The starting design was an 82-residue minibinder that sat with its second and third helices against a helical surface of its target, a MerR-like DNA binding protein from Flavobacteriaceae. All structures and binding outcomes described here were predicted by computation, not measured.

Starting design: GAEEKAVRKFEAFVKATAARNERLVKDGSEAQKAFGKIALILLDDQVEENAEVTDPEALEYVMQRITLYDIVFGAVLLGPNQ

Target: MKSTEYITVTQLCTQYKVTSQWFHKLHDTGLIHITTVEEQPCVSLQAIHQVDKIMRLHQELHVNAEGIDIILNLLEKIDTLQLEMNSLKSRLNIYDTEQ

A model of the two together, with the target as the first chain:
């Protein structure tokens, strides 16, 4: 089996105890990418950490796909602000060196 | 040395953060439970993504990020009434 890079949606459904409709909704929302490998819908194993985070938000917090999308976009904005904060801090230290 | 000390500091930070959030999930109001649950998910995610990091500056950056997540989601979910 040439599936070491991929996991089937069927296997994900078994692991997380949800229907394939859930993963197709995630795909339609843009949260995961489903591709066909050997005539089976699959997700890349490189994305498995992201899938696990999505499933924890869904199952532990009861958040739907649209809410998960909002949360993930907020996390990205926080990460961007963190980068800008640290960049600005470095630039302020440069200005302070003359005093 | 410095990397060992930074890893120990990070581990202590993770343990304390987890314990606080676990108490909120167990004993908190409904809003505090929701905050504790998301904070634990985000903490676990950051710990897993950075499991092999030993650089002191990188670990400080990770702890800063976790703190920022706590501040933002605390403000959104708990507000000034909490």
């Amino acid at each position: 089996m040439k599936s070491t890079e991929y996991i089937t949606v069927t296997q994900l459904c078994t692991q997380y105890k949800v229907t394939s409709q859930w993963f197709h909704k995630l795909h339609d929302t843009g949260l995961i990418h489903i591709t066909t490998v050997e005539e089976q819908p699959c997700v890349s194993l490189q994305a498995i950490h992201q899938v696990d985070k999505i499933m924890r938000l869904h199952q532990e917090l009861h958040v739907n796909a649209e809410g998960i999308d909002i949360i993930l976009n907020l996390l990205e904005k926080i990460d961007t602000l963190q980068l800008e904060m640290n960049s600005l801090k470095s630039r302020l230290n440069i200005y302070d060196t003359e005093q | 040395g410095a990397e060992e000390k930074a890893v120990r500091k990070f581990e202590a930070f993770v343990k304390a953060t987890a314990a606080r959030n676990e108490r909120l999930v167990k004993d908190g109001s409904e809003a505090q439970k929701a905050f504790g649950k998301i904070a634990l998910i985000l903490l676990d995610d950051q710990v897993e993504e950075n499991a092999e990091v030993t650089d002191p500056e990188a670990l400080e950056y990770v702890m800063q990020r976790i703190t920022l997540y706590d501040i933002v989601f605390g403000a959104v979910l708990l507000g000034p009434n909490q």

On binder helix 2, Lys37, Ile38, Ile41 and Leu42 covered a hydrophobic patch formed by target Leu57, Leu61, Ile71 and Leu75. Binder Asp44 and Asp45 made salt bridges with target Arg56 and Lys53, and binder Glu48 hydrogen-bonded to target His49. On helix 3, binder Tyr69, Val72 and Phe73 lay against target Ile71, Leu74, Leu75 and Ile78, while binder Tyr61, Gln64, Arg65 and Leu68 surrounded target Gln82.

## Design 1: position 61

Introducing p.Tyr61Lys brought a decline in predicted binding. Binder Tyr61 had rested against target Gln82 and Asn86, with a backbone hydrogen bond to Gln82. The lysine variant could not be placed reliably, so its contacts were unknown, but a flexible, charged chain may have been a poor replacement for a broad ring. The starting design remained the current lead.

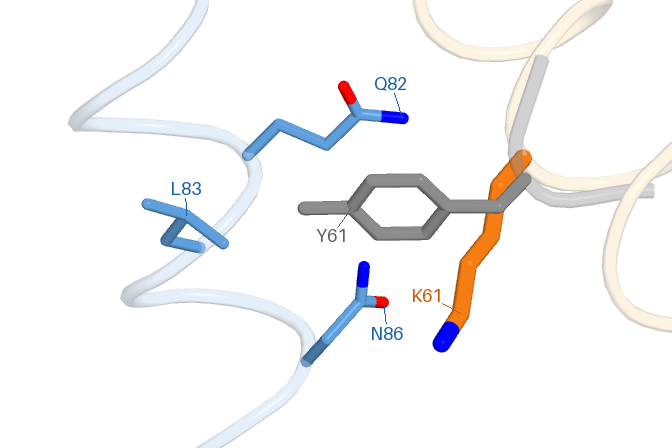
The p.Tyr61Lys site, with the old side chain in gray, the new one in orange and target Gln82, Leu83 and Asn86 in blue. Dashes in these pictures mark polar contacts in a single prediction; the text follows the consensus of the predictions, so the two can differ.

## Design 2: positions 61 and 64

Swapped into the current lead, p.Tyr61Gln and p.Gln64Glu left modelled binding about the same. Binder Gln61 kept the backbone hydrogen bond and replaced the ring's packing with hydrogen bonds to target Gln82 and Asn86. Binder Glu64 still bonded to target Gln82, lost its bond to Asn86 and formed a salt bridge with target Lys89. Gains and losses may have cancelled, and neither substitution was kept.

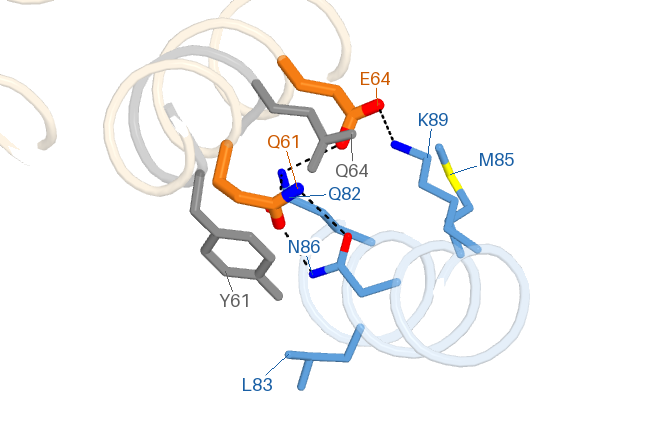
Substitutions p.Tyr61Gln and p.Gln64Glu beside target Gln82, Asn86 and Lys89.

## Design 3: position 38

With p.Ile38Leu, affinity was predicted to increase. On binder helix 2, isoleucine had touched target Leu57, Leu61 and Ile71, whereas leucine touched only Leu61, so the contacts did not explain the gain. Leucine branches farther from the backbone and generally suits a helix better, which may have helped. This design became the current lead.

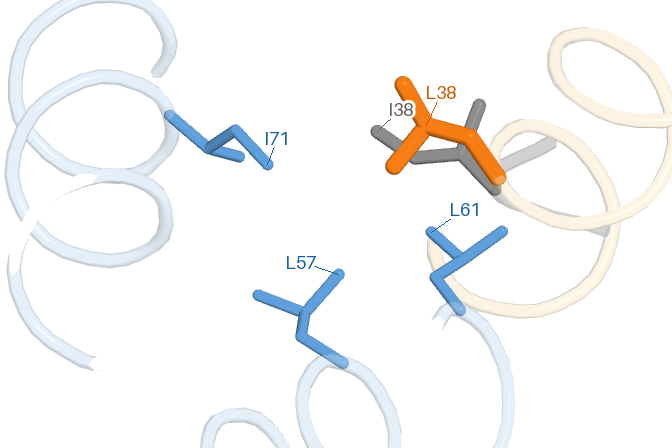
Substitution p.Ile38Leu with target Leu57, Leu61 and Ile71.

## Design 4: position 42

The p.Leu42Trp variant showed a large loss of predicted affinity. Binder Leu42, on helix 2, had nestled against target Leu75, and with tryptophan no dependable arrangement of the complex emerged. The much bulkier ring probably did not fit a space suited to leucine. Leu42 stayed.

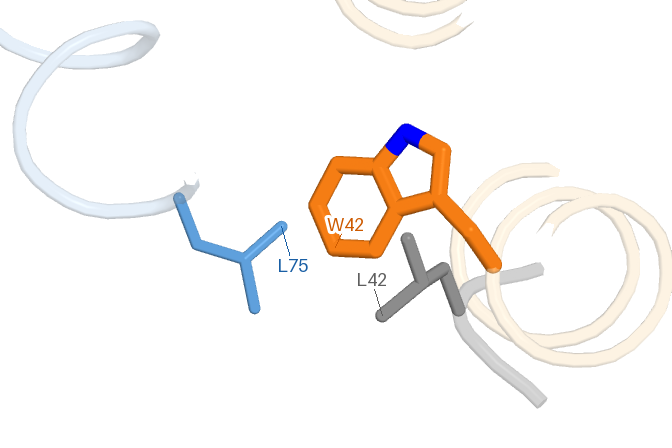
Substitution p.Leu42Trp next to target Leu75.

## Design 5: position 49

Introducing p.Glu49Arg produced no real shift in computed binding. Binder Glu49, on helix 2, had made no consistent contact with the target. Arginine came near target Lys53, another positive charge, without finding a favorable partner. The current lead was unchanged.

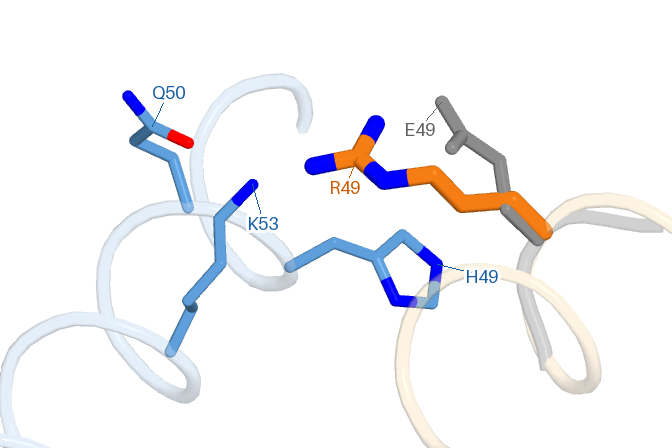
Substitution p.Glu49Arg near target His49, Gln50 and Lys53.

## Design 6: positions 48 and 49

Placed together in the current lead, p.Glu48Ala and p.Glu49Arg boosted predicted binding. Binder Glu48 had only grazed target His49 in that lead, and alanine did likewise. Binder Arg49, though still near target Lys53, now lay against target His49 and hydrogen-bonded to target Gln50.

Since arginine alone had made little difference, the alanine appeared to matter, either in itself or by freeing the arginine from an acidic neighbor. Both substitutions were carried forward.

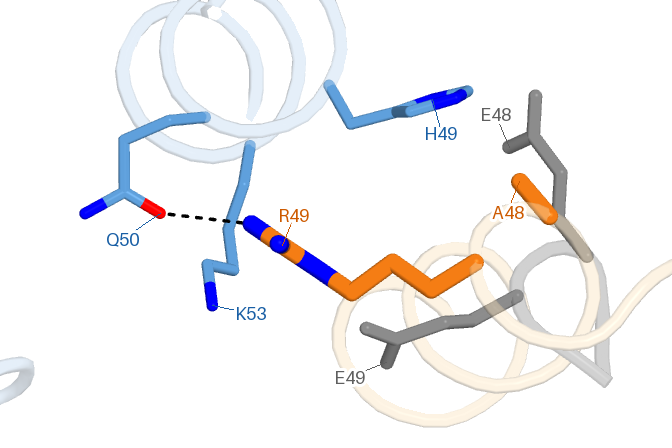
Substitutions p.Glu48Ala and p.Glu49Arg with target His49, Gln50 and Lys53.

## Design 7: positions 61 and 70

With p.Tyr61Gln and p.Asp70Ser, affinity was expected to decrease. Binder Gln61 again exchanged packing against target Gln82 and Asn86 for hydrogen bonds. Binder position 70, also on helix 3, had no lasting target contact as either residue, while binder Tyr69 gained packing against target Asp79. The missing ring was the likelier cause, although this pair alone could not establish that. The design was set aside.

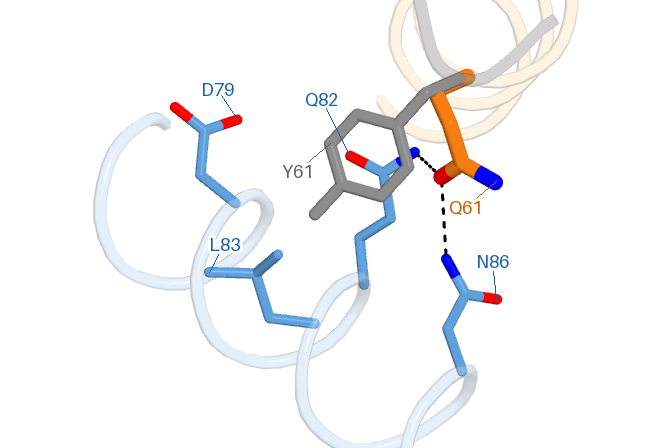
Substitution p.Tyr61Gln with target Asp79, Gln82, Leu83 and Asn86.

## Design 8: positions 34 and 41

The variant carrying p.Ala34Gly and p.Ile41Glu suffered a large drop in predicted affinity. Binder Ala34 had only brushed target Leu61, but binder Ile41 had been seated among target Arg56, Leu57, Glu60 and Leu61. The new complex could not be modelled with confidence. A carboxylate facing leucines and another acid would probably be costly, and glycine could have loosened helix 2, but the two effects were not separated. Both were discarded.

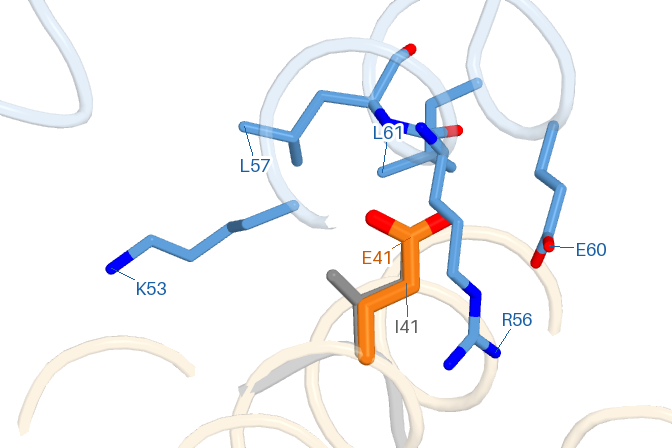
Substitution p.Ile41Glu, overlaid on the earlier design's pose, with target Lys53, Arg56, Leu57, Glu60 and Leu61.

## Design 9: position 61

Introducing p.Tyr61Gln alone led to a decline in modelled binding. The glutamine hydrogen-bonded to target Gln82 and Asn86, and binder Arg65 gained packing against Gln82, yet these contacts apparently did not repay the loss of the aromatic surface. This isolated the cost of the substitution and suggested that binder Glu64 had offset it in design 2, albeit in a different background. Tyr61 was retained.

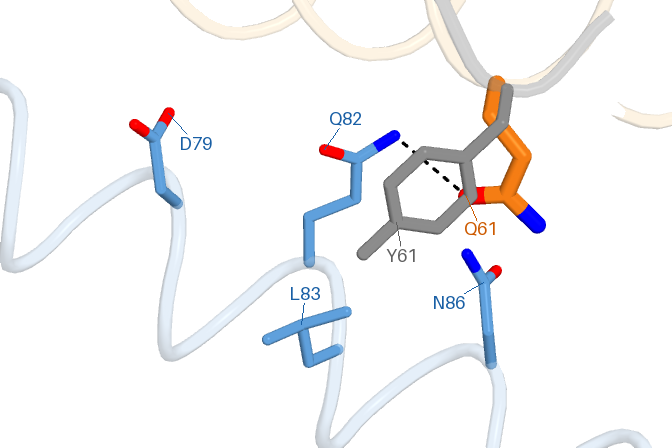
Substitution p.Tyr61Gln beside target Asp79, Gln82, Leu83 and Asn86.

## Design 10: positions 52 and 61

Swapped into the current lead, p.Glu52Asp and p.Tyr61Gln impaired predicted binding. Binder position 52 lay in a loop, where neither acid engaged the target steadily. Binder Gln61 made the same hydrogen bonds to target Gln82 and Asn86 as before. Shortening the loop side chain offered no evident rescue, and the pair was dropped.

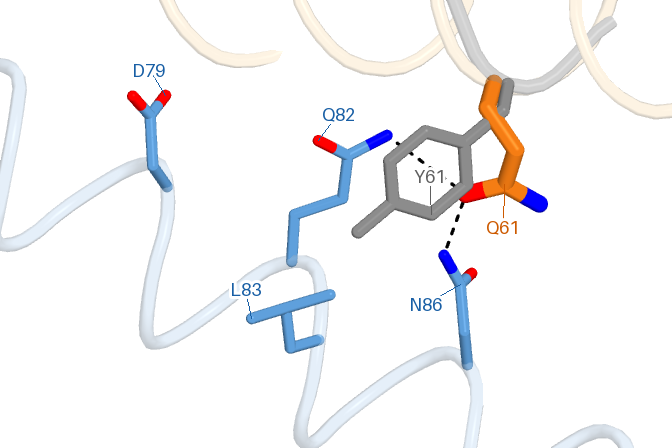
The p.Tyr61Gln site with target Asp79, Gln82, Leu83 and Asn86.

## Design 11: positions 40 and 68

With p.Leu40Gln and p.Leu68Asn, affinity was predicted to rise. On helix 2, binder position 40 only skimmed target Arg56 before and after. On helix 3, binder Leu68 had leaned on target Gln82, whereas asparagine scarcely reached target Ile78 and Gln82. Binder Tyr69 gained packing against target Asp79, but binder Ile41 lost its contact with target Glu60, and binder Arg65 its hydrogen bond to target Gln82.

These contacts did not readily explain the gain. Polar side chains may have suited the interface rim better than leucines, though neither substitution could be credited alone. The design, with both, became the current lead.

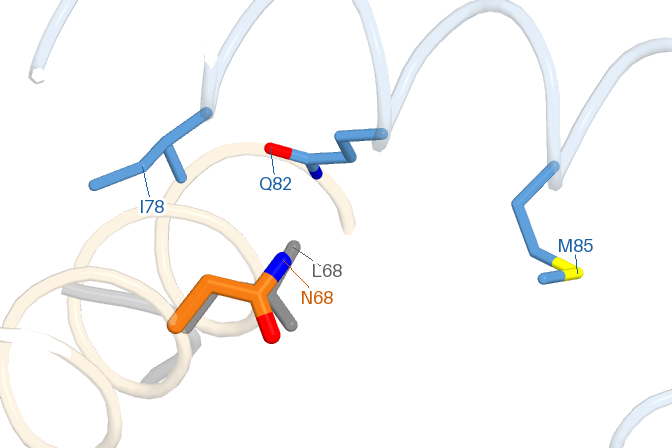
Substitution p.Leu68Asn with target Ile78, Gln82 and Met85.

## Design 12: position 61

The p.Tyr61Gln variant of the new lead showed a loss of predicted affinity. The ring's packing against target Gln82 gave way to hydrogen bonds with target Gln82 and Asn86. Binder Arg65 and Asn68 also gained hydrogen bonds to Gln82, the former involving the backbone. Added polar contacts again seemed worth less than the ring, perhaps because such groups must shed water to pair. The current lead stood.

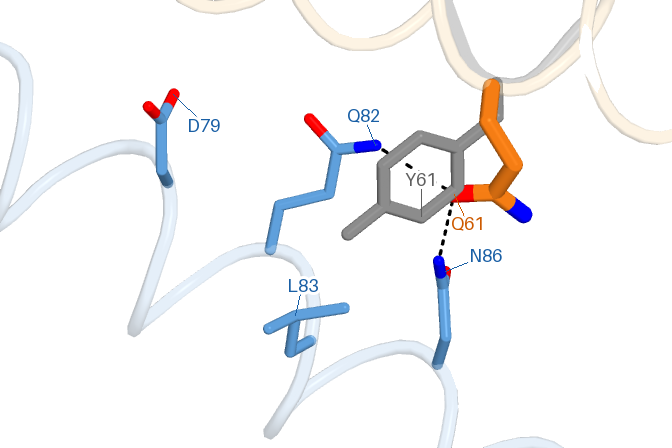
Substitution p.Tyr61Gln near target Asp79, Gln82, Leu83 and Asn86.

## Design 13: positions 38 and 65

Introducing p.Leu38Phe and p.Arg65Met caused a steep decline in computed binding. Binder Phe38 reached target Leu57 and Ile71 as well as Leu61, much as the original isoleucine had. Binder Met65 made a backbone hydrogen bond to target Gln82 but could not keep arginine's salt bridge to target Asp79. Crowding at 38, the lost charge pair, or both may have outweighed several contacts gained along helix 3. Neither substitution was kept.

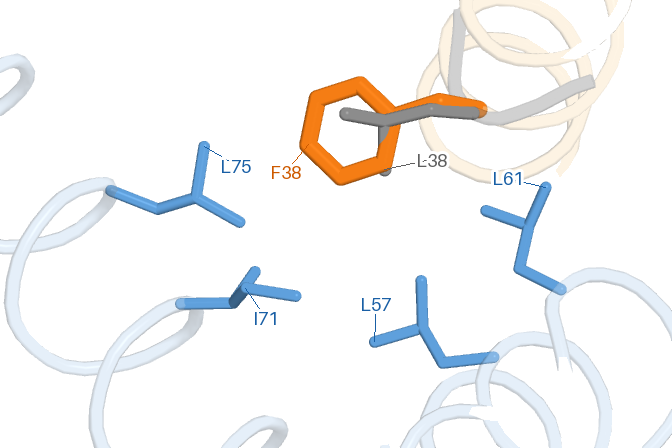
Substitution p.Leu38Phe among target Leu57, Leu61, Ile71 and Leu75.

## Design 14: positions 49 and 65

Placed in the current lead, p.Arg49His and p.Arg65Ala weakened predicted binding. Histidine at binder position 49 lost the hydrogen bond to target Gln50 and hardly met target His49. Binder Ala65 lost the salt bridge to target Asp79 and only brushed Gln82. Both sites plausibly benefited from arginine's reach, but their shares of the decline were unresolved. Both arginines stayed.

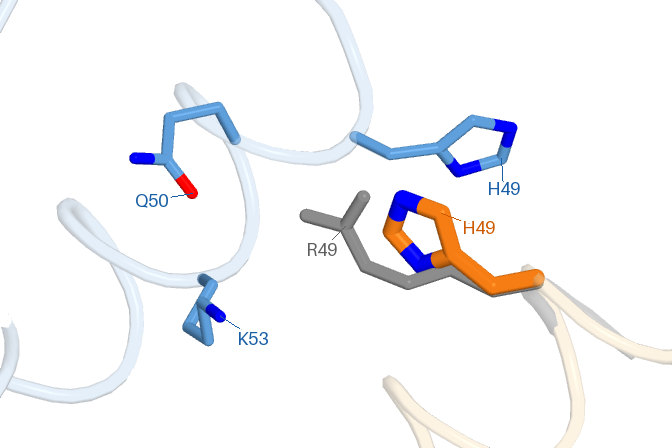
Substitution p.Arg49His facing target His49, Gln50 and Lys53.

## Design 15: positions 61 and 68

With p.Tyr61Gln and p.Asn68Leu, affinity was expected to fall. The restored binder Leu68 pressed against target Ile78 and Gln82, and binder Gln61 formed its usual hydrogen bonds, while binder Gln64 lost its bond to target Asn86. Because glutamine at 61 was already unfavorable alone, the result said little about leucine except that it provided no rescue. The design was not adopted.

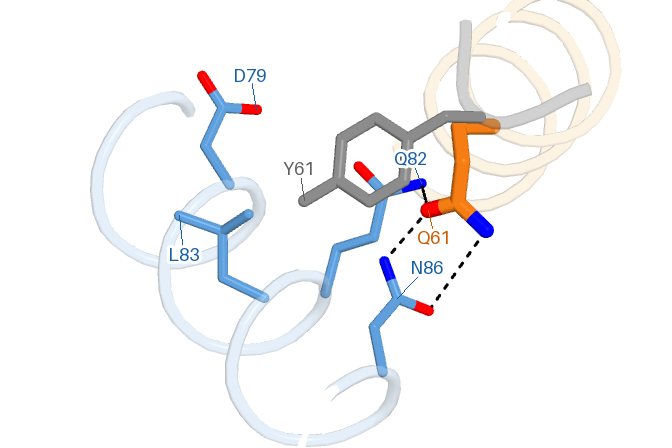
The p.Tyr61Gln site beside target Asp79, Gln82, Leu83 and Asn86.

## Design 16: positions 45 and 73

The variant combining p.Asp45Tyr and p.Phe73Met showed a large loss of modelled affinity. Binder Tyr45 lay against target His49 and Lys53 but gave up aspartate's salt bridge to Lys53. Binder Phe73 had covered target Leu74 and Leu75, whereas methionine found no stable contact. Binder Arg49 also lost its hydrogen bond to target Gln50, and extra packing by binder Ile41 and Leu42 did not compensate. Either substitution could have been responsible, and both were rejected.

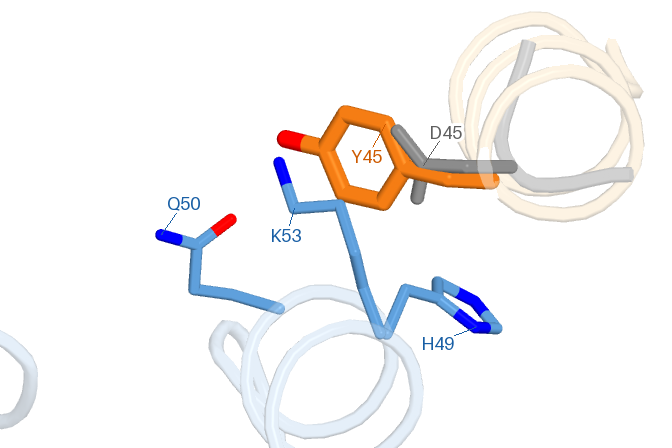
Substitution p.Asp45Tyr with target His49, Gln50 and Lys53.

## The final lead and the target's preferences

Design 11 was the best overall, carrying p.Ile38Leu, p.Leu40Gln, p.Glu48Ala, p.Glu49Arg and p.Leu68Asn. It was predicted to bind far better than the starting design, and its interface was modelled with confidence.

Final design: GAEEKAVRKFEAFVKATAARNERLVKDGSEAQKAFGKLAQILLDDQVARNAEVTDPEALEYVMQRITNYDIVFGAVLLGPNQ

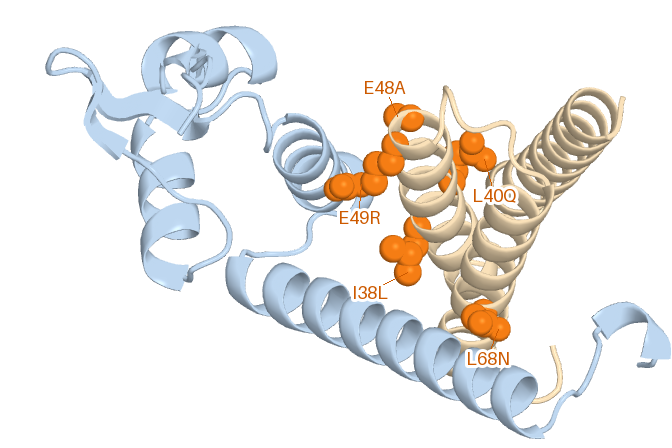
The whole final complex, with the target in pale blue, the binder in pale orange and side chains that differ from the start as orange spheres.

The predictions favored a hydrophobic center of well-fitted side chains. Binder Leu38, Ile41 and Leu42 covered target Leu57, Leu61 and Leu75, while binder Tyr69, Val72 and Phe73 covered target Leu74, Leu75 and Ile78. Leucine was preferred to isoleucine at binder position 38. At position 61, against target Gln82, tyrosine was preferred to lysine or glutamine.

Around that center, the favored design matched charges and polar groups: binder Asp44 with target Arg56, binder Asp45 with target Lys53, binder Arg65 with target Asp79, and binder Gln64 with target Gln82 and Asn86. At the binder's rim, Ala48 with Arg49, and Gln40 with Asn68, were favored as pairs.

The predictions argued against tryptophan at binder position 42 and against trading the ring at 61 for hydrogen bonds alone. Less certainly, since the evidence came from paired substitutions, they disfavored an acid at 41, phenylalanine at 38, methionine at 73 and breaking the salt bridges at 45 or 65. Overall, they favored side chains of suitable shape and charge over simply adding contacts.